Mutating a nanobody against a Halieaceae polyhydroxyalkanoic acid system protein

A tyrosine stands out in the site this nanobody addresses, on a helical stretch near the target's C-terminus, with a glutamate-bearing helix and short loops completing the surface. The target is a polyhydroxyalkanoic acid system protein from Halieaceae, possibly just one domain of it. All structures and binding effects here are computed, and only experiments could confirm them.

Target sequence: MSDIRLSRTHSLSSEEREVVMSALVEYLVETLNATVKRSTDRVTFRGKGYGGHVTLDAGTVEGSVRLGGMMKPLKGVISREIGKVLDNYLGAP

Starting nanobody: QVQLVESGGALVQPGGSLRLSCAASGFTGPPNIMRWYRQAPGKEREWVAGMIVAIGKSSYEDSVKGRFTISRDDARNTVYLQMNSLKPEDTAVYYCNVIQGTQYWGQGTQVTVSS

Backbone model:
Amino acid sequence: MSDIRLSRTHSLSSEEREVVMSALVEYLVETLNATVKRSTDRVTFRGKGYGGHVTLDAGTVEGSVRLGGMMKPLKGVISREIGKVLDNYLGAP
Amino acid sequence: QVQLVESGGALVQPGGSLRLSCAASGFTGPPNIMRWYRQAPGKEREWVAGMIVAIGKSSYEDSVKGRFTISRDDARNTVYLQMNSLKPEDTAVYYCNVIQGTQYWGQGTQVTVSS
């Protein structure tokens, strides 16, 4: 079902996780004009040509992204770029 | 060579203040996350404060909120922890921690709060 799945361990405190998730919601809504639903550890989003979720719990970040037909050929590139961002901000696994 | 060097730890009386510094060198760009941890005798190391540089936001452990402030000097690649209204339970070795690609630790600086 999802085109991109990523998972990483991390060392973020609960306070740091809240900052990250709030910033993610703000980016999705303000920059990407996505529809977002937020629970404590999870953000679910839907936009033009994509949808998915991010779960950020006490030791793990997990993400799932579905791509529309026009974006599906870019799956490999998008996945690699997301992985690089995660390594840079959370530390390499 | 990445290096983190903490300084500023001292013996102070309860209610006093200290400013800790963490000088960072050898990074190929600004760090992404800068933090302070502390470890009291016989306890595990615990997170105290952090700054996520790309977002421009700081956060604090509940017991230090309102008393401690993390800040950064962009020009000198140095992070600070201003500690006010110190209590005996703040006694610990304080460690600087940075994430950029991987996690880096300093050697620590001793803070002792005692009358």

Residues are numbered sequentially along each chain, without antibody conventions. The tyrosine is target Y89, which the starting binder meets with N32 and A54. Binder R35 and W47 engage target E16, the CDR2 loop lies against target V19 and A23, and CDR3 reaches target L90 and A92. Each variant mutates the binder and is compared with the reference, the best design so far.

1. Binder N32 rests against target N88 and Y89, and R35 hydrogen-bonds to target S11 and forms a salt bridge with E16. Binder I52 contacts target V19, while G101 shares a backbone hydrogen bond with target A92. Do N32P, R35I, I52S and G101S together weaken the interaction? Result: Yes, it is predicted to weaken greatly. No reliable binding arrangement emerges. Isoleucine cannot replace arginine's charge or hydrogen bonds, a plausible cause, though any of the mutations could contribute.

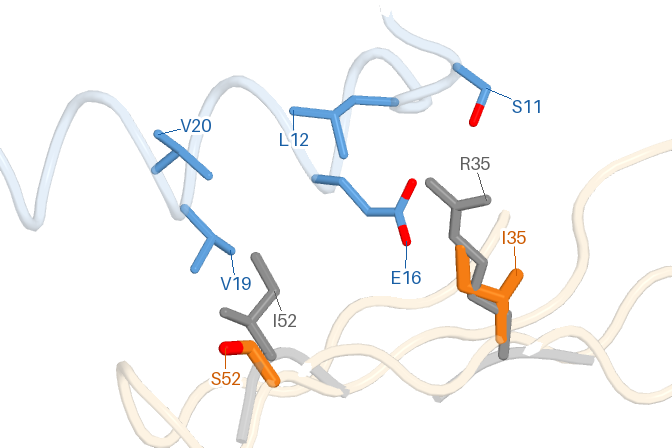
R35I and I52S overlaid on the reference pose near target S11, E16 and V19, with old side chains gray, new ones orange and target residues blue. Here and below, any dashes link polar atoms that lie close in one sampled model; the description keeps to bonds found in a majority of the models.

2. Binder G56 in CDR2 has no lasting contact, and Q103 in CDR3 only grazes target S11. What is the verdict on G56D with Q103G? Result: Beneficial, by prediction, and this becomes the reference. Neither new residue holds onto the target, although binder N32 gains contact with target G91. The effect may be indirect, through loop shape.

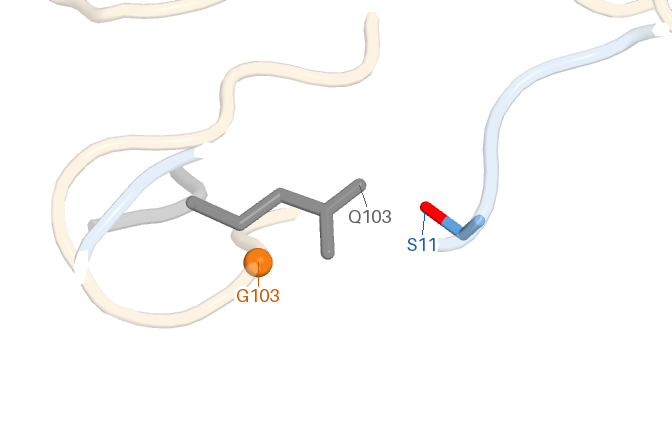
Q103G beside target S11.

3. Binder Q100 and T102 lie in CDR3, and neither touches the target consistently. What is the expected effect of Q100G with T102R? Result: They are expected to diminish binding sharply. The variant cannot be placed on the target with confidence, and the old contacts do not explain why.

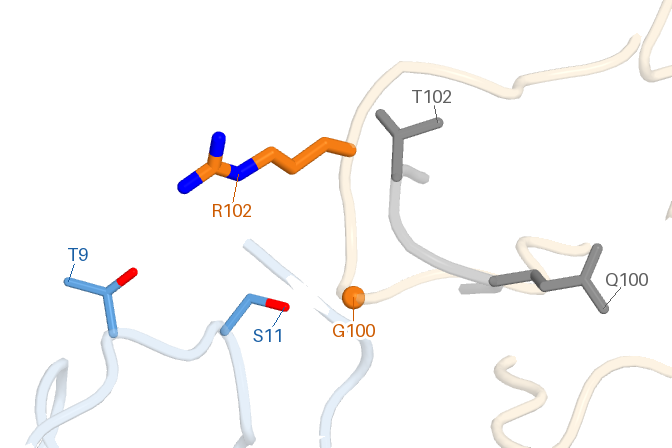
T102R and Q100G overlaid on the reference pose near target T9 and S11.

4. Binder N32 now hydrogen-bonds to the backbone of target D87 and N88 and lies against N88 and G91. Binder G101 brushes target G91, A92 and P93. Would N32F with G101N be worth keeping? Result: No, predicted binding declines steeply. The binding geometry becomes uncertain. Phenylalanine's ring cannot make those hydrogen bonds, and a side chain at 101 may crowd the target's tail.

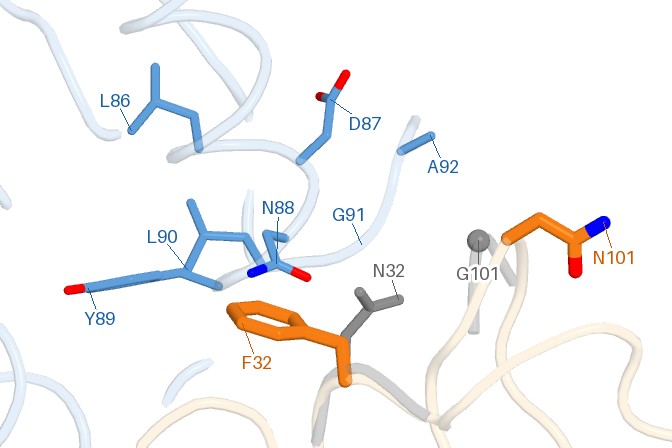
N32F and G101N overlaid on the reference pose along target L86 to A92.

5. Binder S59 in CDR2 sits against target E15, and I99 in CDR3 lightly touches target L90 and G91. Does a variant with S59N and I99L bind better or worse? Result: Much worse, according to the prediction. No dependable complex appears. Both mutations are chemically modest, so the fit at one or both positions may be sensitive to shape.

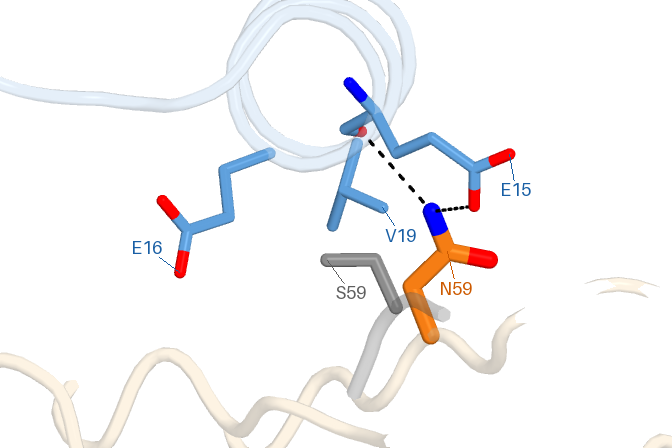
S59N near target E15, E16 and V19.

6. Binder I33 in CDR1 leans on target L90, while G101 skims target G91 to P93. With I33Y and G101L, would the complex be more or less stable? Result: Far less stable, as modelled. The nanobody finds no convincing placement. Both mutations add bulk near the target's C-terminal stretch, which may lack room for it.

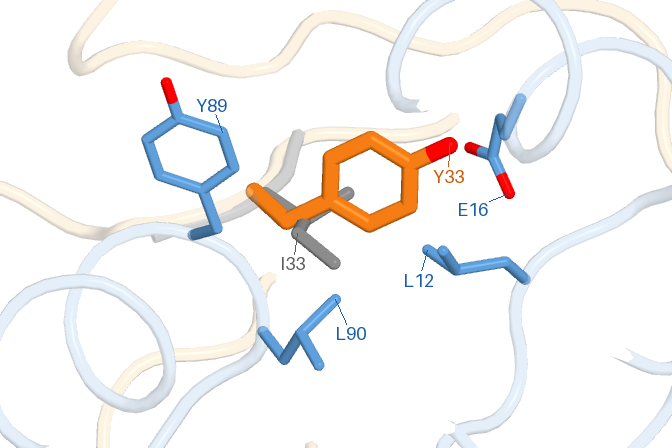
I33Y overlaid on the reference pose among target L12, E16, Y89 and L90.

7. Binder I33 contacts target L90, whereas P30, T102 and G103 make no persistent contact. Do P30E, I33M, T102R and G103Q weaken the interaction? Result: No, it is predicted to tighten greatly, giving a new reference. Binder M33 and I99 now meet target Y89, which A54 and I55 release, and N32 leaves target G91. The restored Q103 hydrogen-bonds to target S11, and framework Y37 bonds to that serine's backbone. Binder R35 gains packing against target E16, R102 grazes target G91 and A92, and E30 stays free. Flexible, nonpolar methionine may suit the tyrosine ring, but the credit belongs to the whole set.

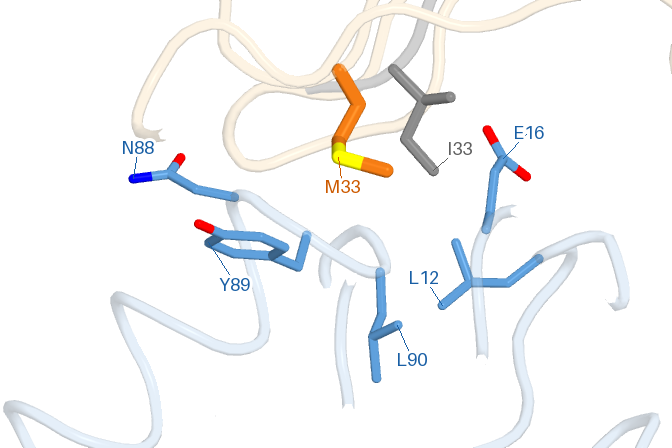
I33M among target L12, E16, N88, Y89 and L90.

8. Binder R35 hydrogen-bonds to target S11 and pairs with E16, while I99 nestles against target Y89 and L90. What is the verdict on R35H with I99W? Result: Strongly detrimental to predicted binding. No trustworthy pose remains. Histidine is shorter than arginine and mostly uncharged, so it probably cannot sustain the salt bridge, and tryptophan may be too large for isoleucine's place.

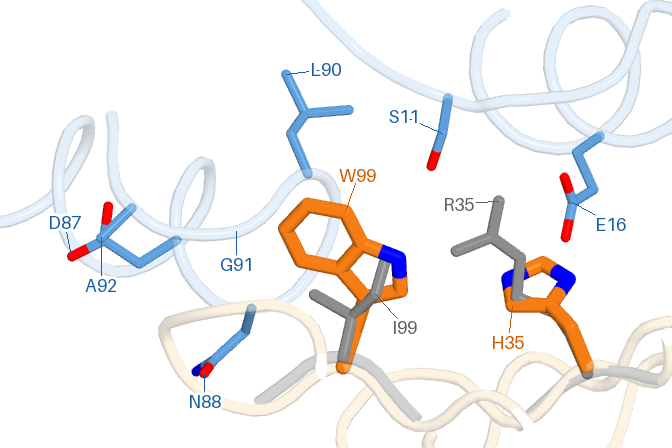
I99W and R35H overlaid on the reference pose near target S11, E16, N88 and L90.

9. Binder Q100 makes glancing contact with target D87 and N88, as R102 does with target G91 and A92. What should Q100G with R102H do to binding? Result: They are expected to enhance it, and this variant becomes the reference. The new residues still touch only lightly, but binder N32 gains contact with target Y89, I55 with target A23, and I99 with target N88. Glycine may let CDR3 settle more closely. Q100G also appeared in unsuccessful variant 3, so its value seems to depend on the surrounding sequence.

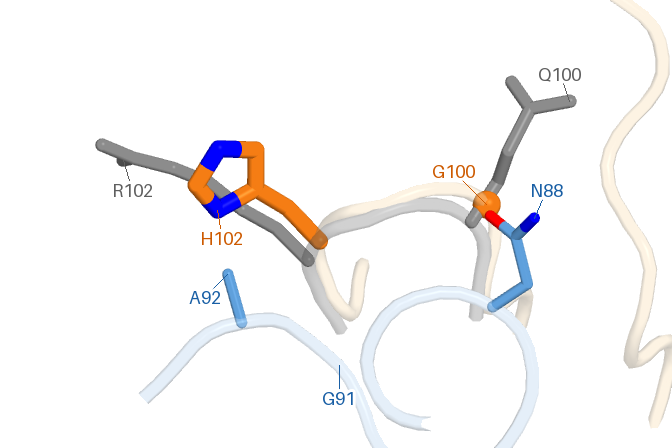
R102H and Q100G near target N88, G91 and A92.

10. Binder M33 rests on target Y89. In CDR3, G100 grazes target N88, H102 target G91 and A92, and Q103 target S11, L90 and G91. Would M33L, G100W, H102T and Q103E be worth adopting? Result: No, predicted binding declines. L33 meets target L12 instead, W100 and T102 have no stable partner, and E103 just reaches target S11. The contacts gained in variant 9 disappear as binder N32 shifts toward target D87, L90 and G91. Drifting away from the tyrosine may explain the loss.

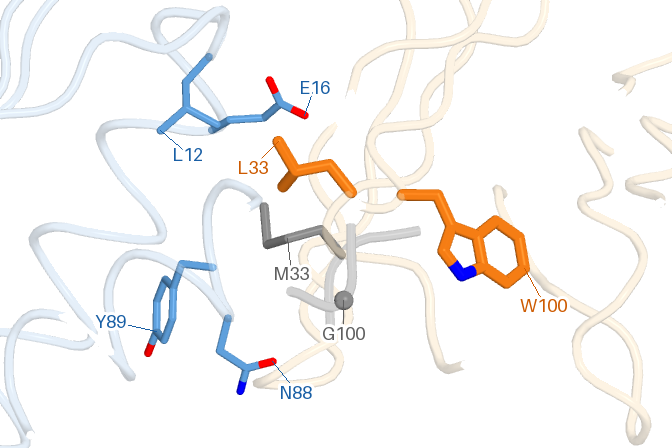
M33L and G100W near target L12, E16, N88 and Y89.

11. Binder N32 lies against target N88 and Y89 and hydrogen-bonds to the N88 backbone, while H102 brushes target G91 and A92. Does a variant with N32P and H102I bind better or worse? Result: Predicted binding is far worse. P32 keeps the packing but cannot donate the hydrogen bond, a likely cost, and I102 touches only lightly. Binder I55 loses target A23 and I99 loses target N88. New contacts, from binder S59 to target E15 and from the G101 backbone to target D87, apparently do not compensate.

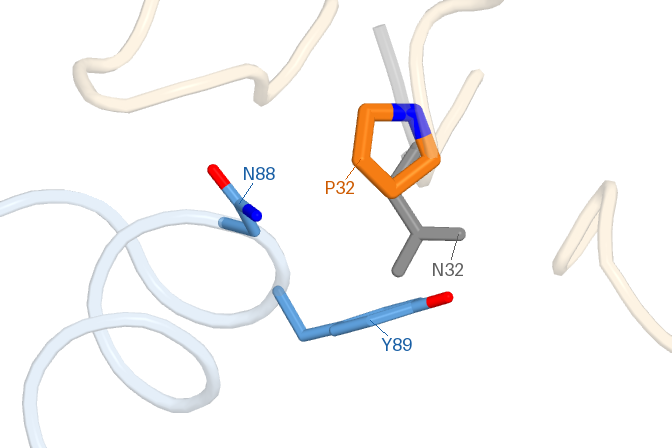
N32P beside target N88 and Y89.

12. Binder R35 engages target S11 and E16, and S59 sits at the fringe of target E15, E16 and V19. Would R35E with S59T make the complex more or less stable? Result: Much less stable, by computation. No clear docking arrangement survives. Replacing a salt bridge with facing negative charges is the likeliest cause, although S59T is not tested alone.

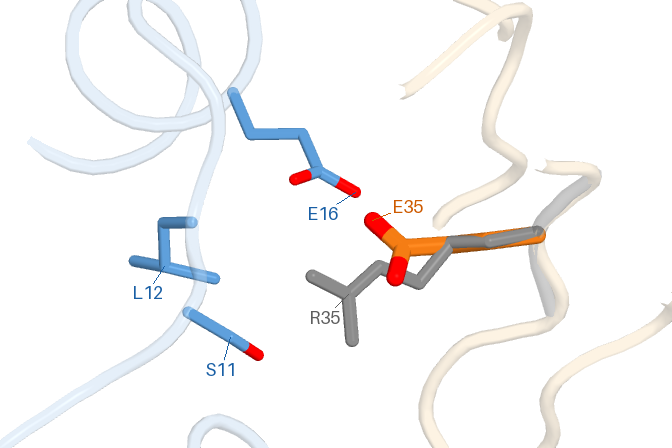
R35E overlaid on the reference pose near target S11, L12 and E16.

13. Binder I55 contacts target A23, and I99 spans target N88, Y89 and L90. Binder S59 skims target E15, E16 and V19, and G100 skims target N88. Do I55T, S59N, I99T and G100A weaken the interaction? Result: Yes, severely, in the prediction. The complex has no well-defined pose. Threonine keeps isoleucine's branching but is smaller and polar, so hydrophobic contact probably suffers at 55 and 99.

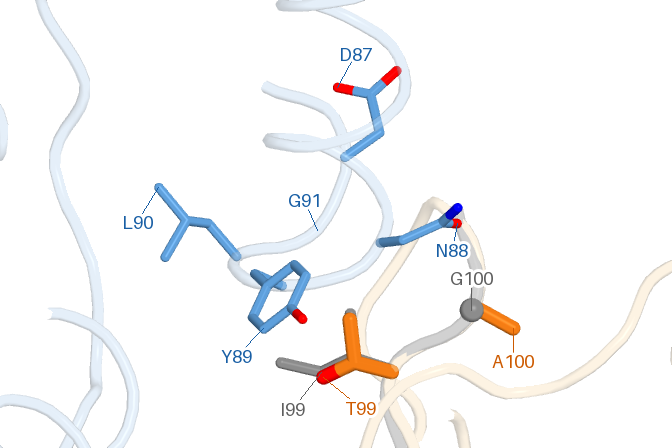
I99T and G100A overlaid on the reference pose along target D87 to G91.

14. Binder E30 has no steady partner, and G100 lightly touches target N88. What is the verdict on E30D with G100Q? Result: Highly detrimental to modelled binding. Neither new residue engages the target, while binder N32 loses target Y89 and I99 loses target N88. Both contacts arrived with variant 9, which supports a role for glycine at 100, though E30D may share the blame.

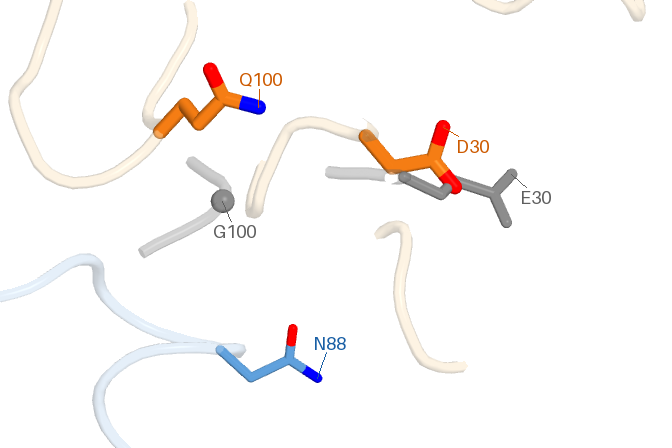
G100Q and E30D, with target N88.

15. Binder G50 in CDR2 is just within reach of target E16, and I55 rests on target A23. What effect is expected from G50R with I55T? Result: Binding is expected to fall substantially. No credible placement is found. Arginine could in principle pair with the glutamate, but it may not fit where glycine sits, and threonine offers the alanine less nonpolar surface.

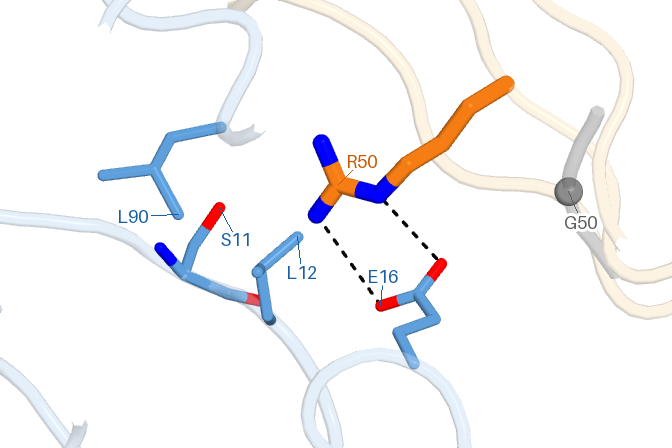
G50R overlaid on the reference pose near target S11, L12, E16 and L90.

16. Binder M33 lies against target Y89, and H102 grazes target G91 and A92. Would M33F with H102T be worth keeping? Result: No, predicted binding falls a long way. The pose becomes unreliable. Together with I33Y in variant 6, this suggests that a rigid ring fits poorly at 33, though neither mutation is tested alone.

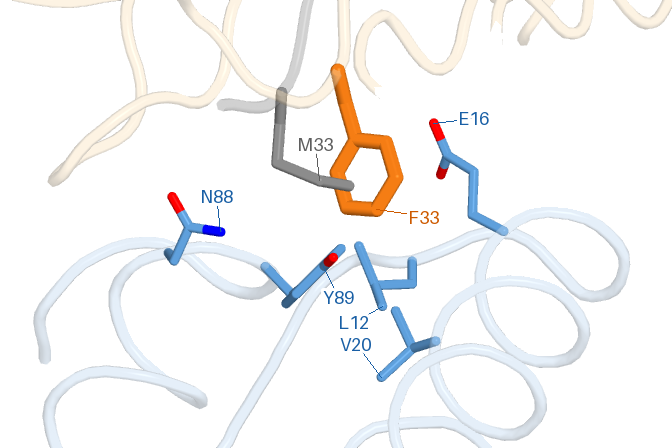
M33F overlaid on the reference pose among target L12, E16, V20, N88 and Y89.

17. Binder I55 contacts target A23, and G100 brushes target N88. Is a variant with I55W and G100D a better or worse binder? Result: Far worse, as predicted by the modelling. W55 keeps target A23, reaches E26 and hydrogen-bonds to Y89, while D100 only grazes target N88. However, binder N32 loses its packing against target N88 and Y89. Either mutation could displace it, and the extra contacts seem a poor exchange.

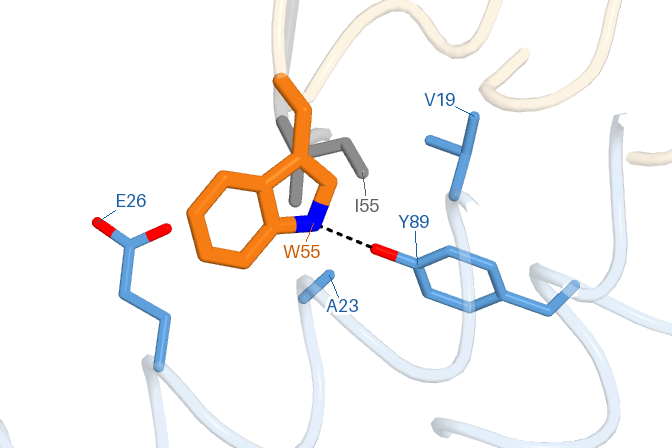
I55W near target V19, A23, E26 and Y89.

18. Binder M33 touches target Y89, and G100 sits at the edge of target N88. With M33R and G100L, would the complex be more or less stable? Result: Its computed stability is far lower. No settled binding mode emerges. Arginine brings charge into a largely nonpolar spot, and leucine may restrict the CDR3 backbone.

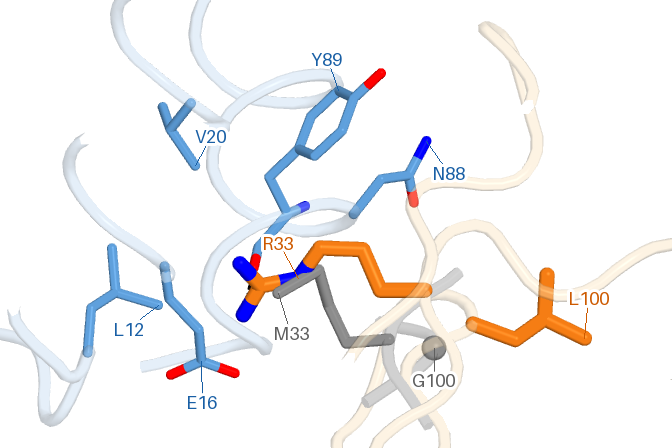
M33R and G100L overlaid on the reference pose near target L12, E16, N88 and Y89.

The best design overall is variant 9, which carries P30E, I33M, G56D, Q100G and T102H relative to the start. It is predicted to bind far better than the starting nanobody, with a confidently modelled interface.

Final nanobody: QVQLVESGGALVQPGGSLRLSCAASGFTGEPNMMRWYRQAPGKEREWVAGMIVAIDKSSYEDSVKGRFTISRDDARNTVYLQMNSLKPEDTAVYYCNVIGGHQYWGQGTQVTVSS

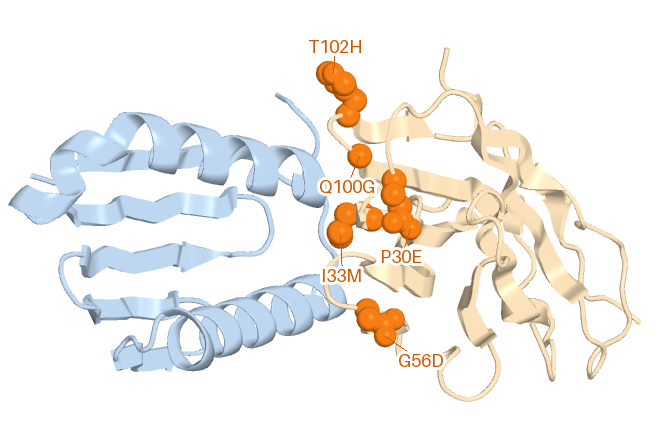
The whole final complex, with the target pale blue, the binder pale orange and side chains that differ from the start as orange spheres.

The predictions favor a binder that holds two regions of this target. At target S11 and E16, they favor a long, positive hydrogen-bond donor, binder R35, supported by framework Y37 and W47. Around target N88, Y89 and L90, they favor a small polar N32 that bonds to the backbone, a flexible nonpolar M33 and a branched I99, with I52 also against the tyrosine. Nearby, binder I55 covers target A23 and K57 lies on target V19. In CDR3, glycine is favored at 100, given the final surroundings, and at 101, whose backbone bonds to target N88 and A92.

The predictions disfavor replacing R35, putting proline or a ring at 32, putting rings or charge at 33, altering I55, S59 or I99, and adding side chains at 50, 100 or 101. Because every variant changes several residues at once, these preferences are inferences, firmest where different substitutions at one position point the same way.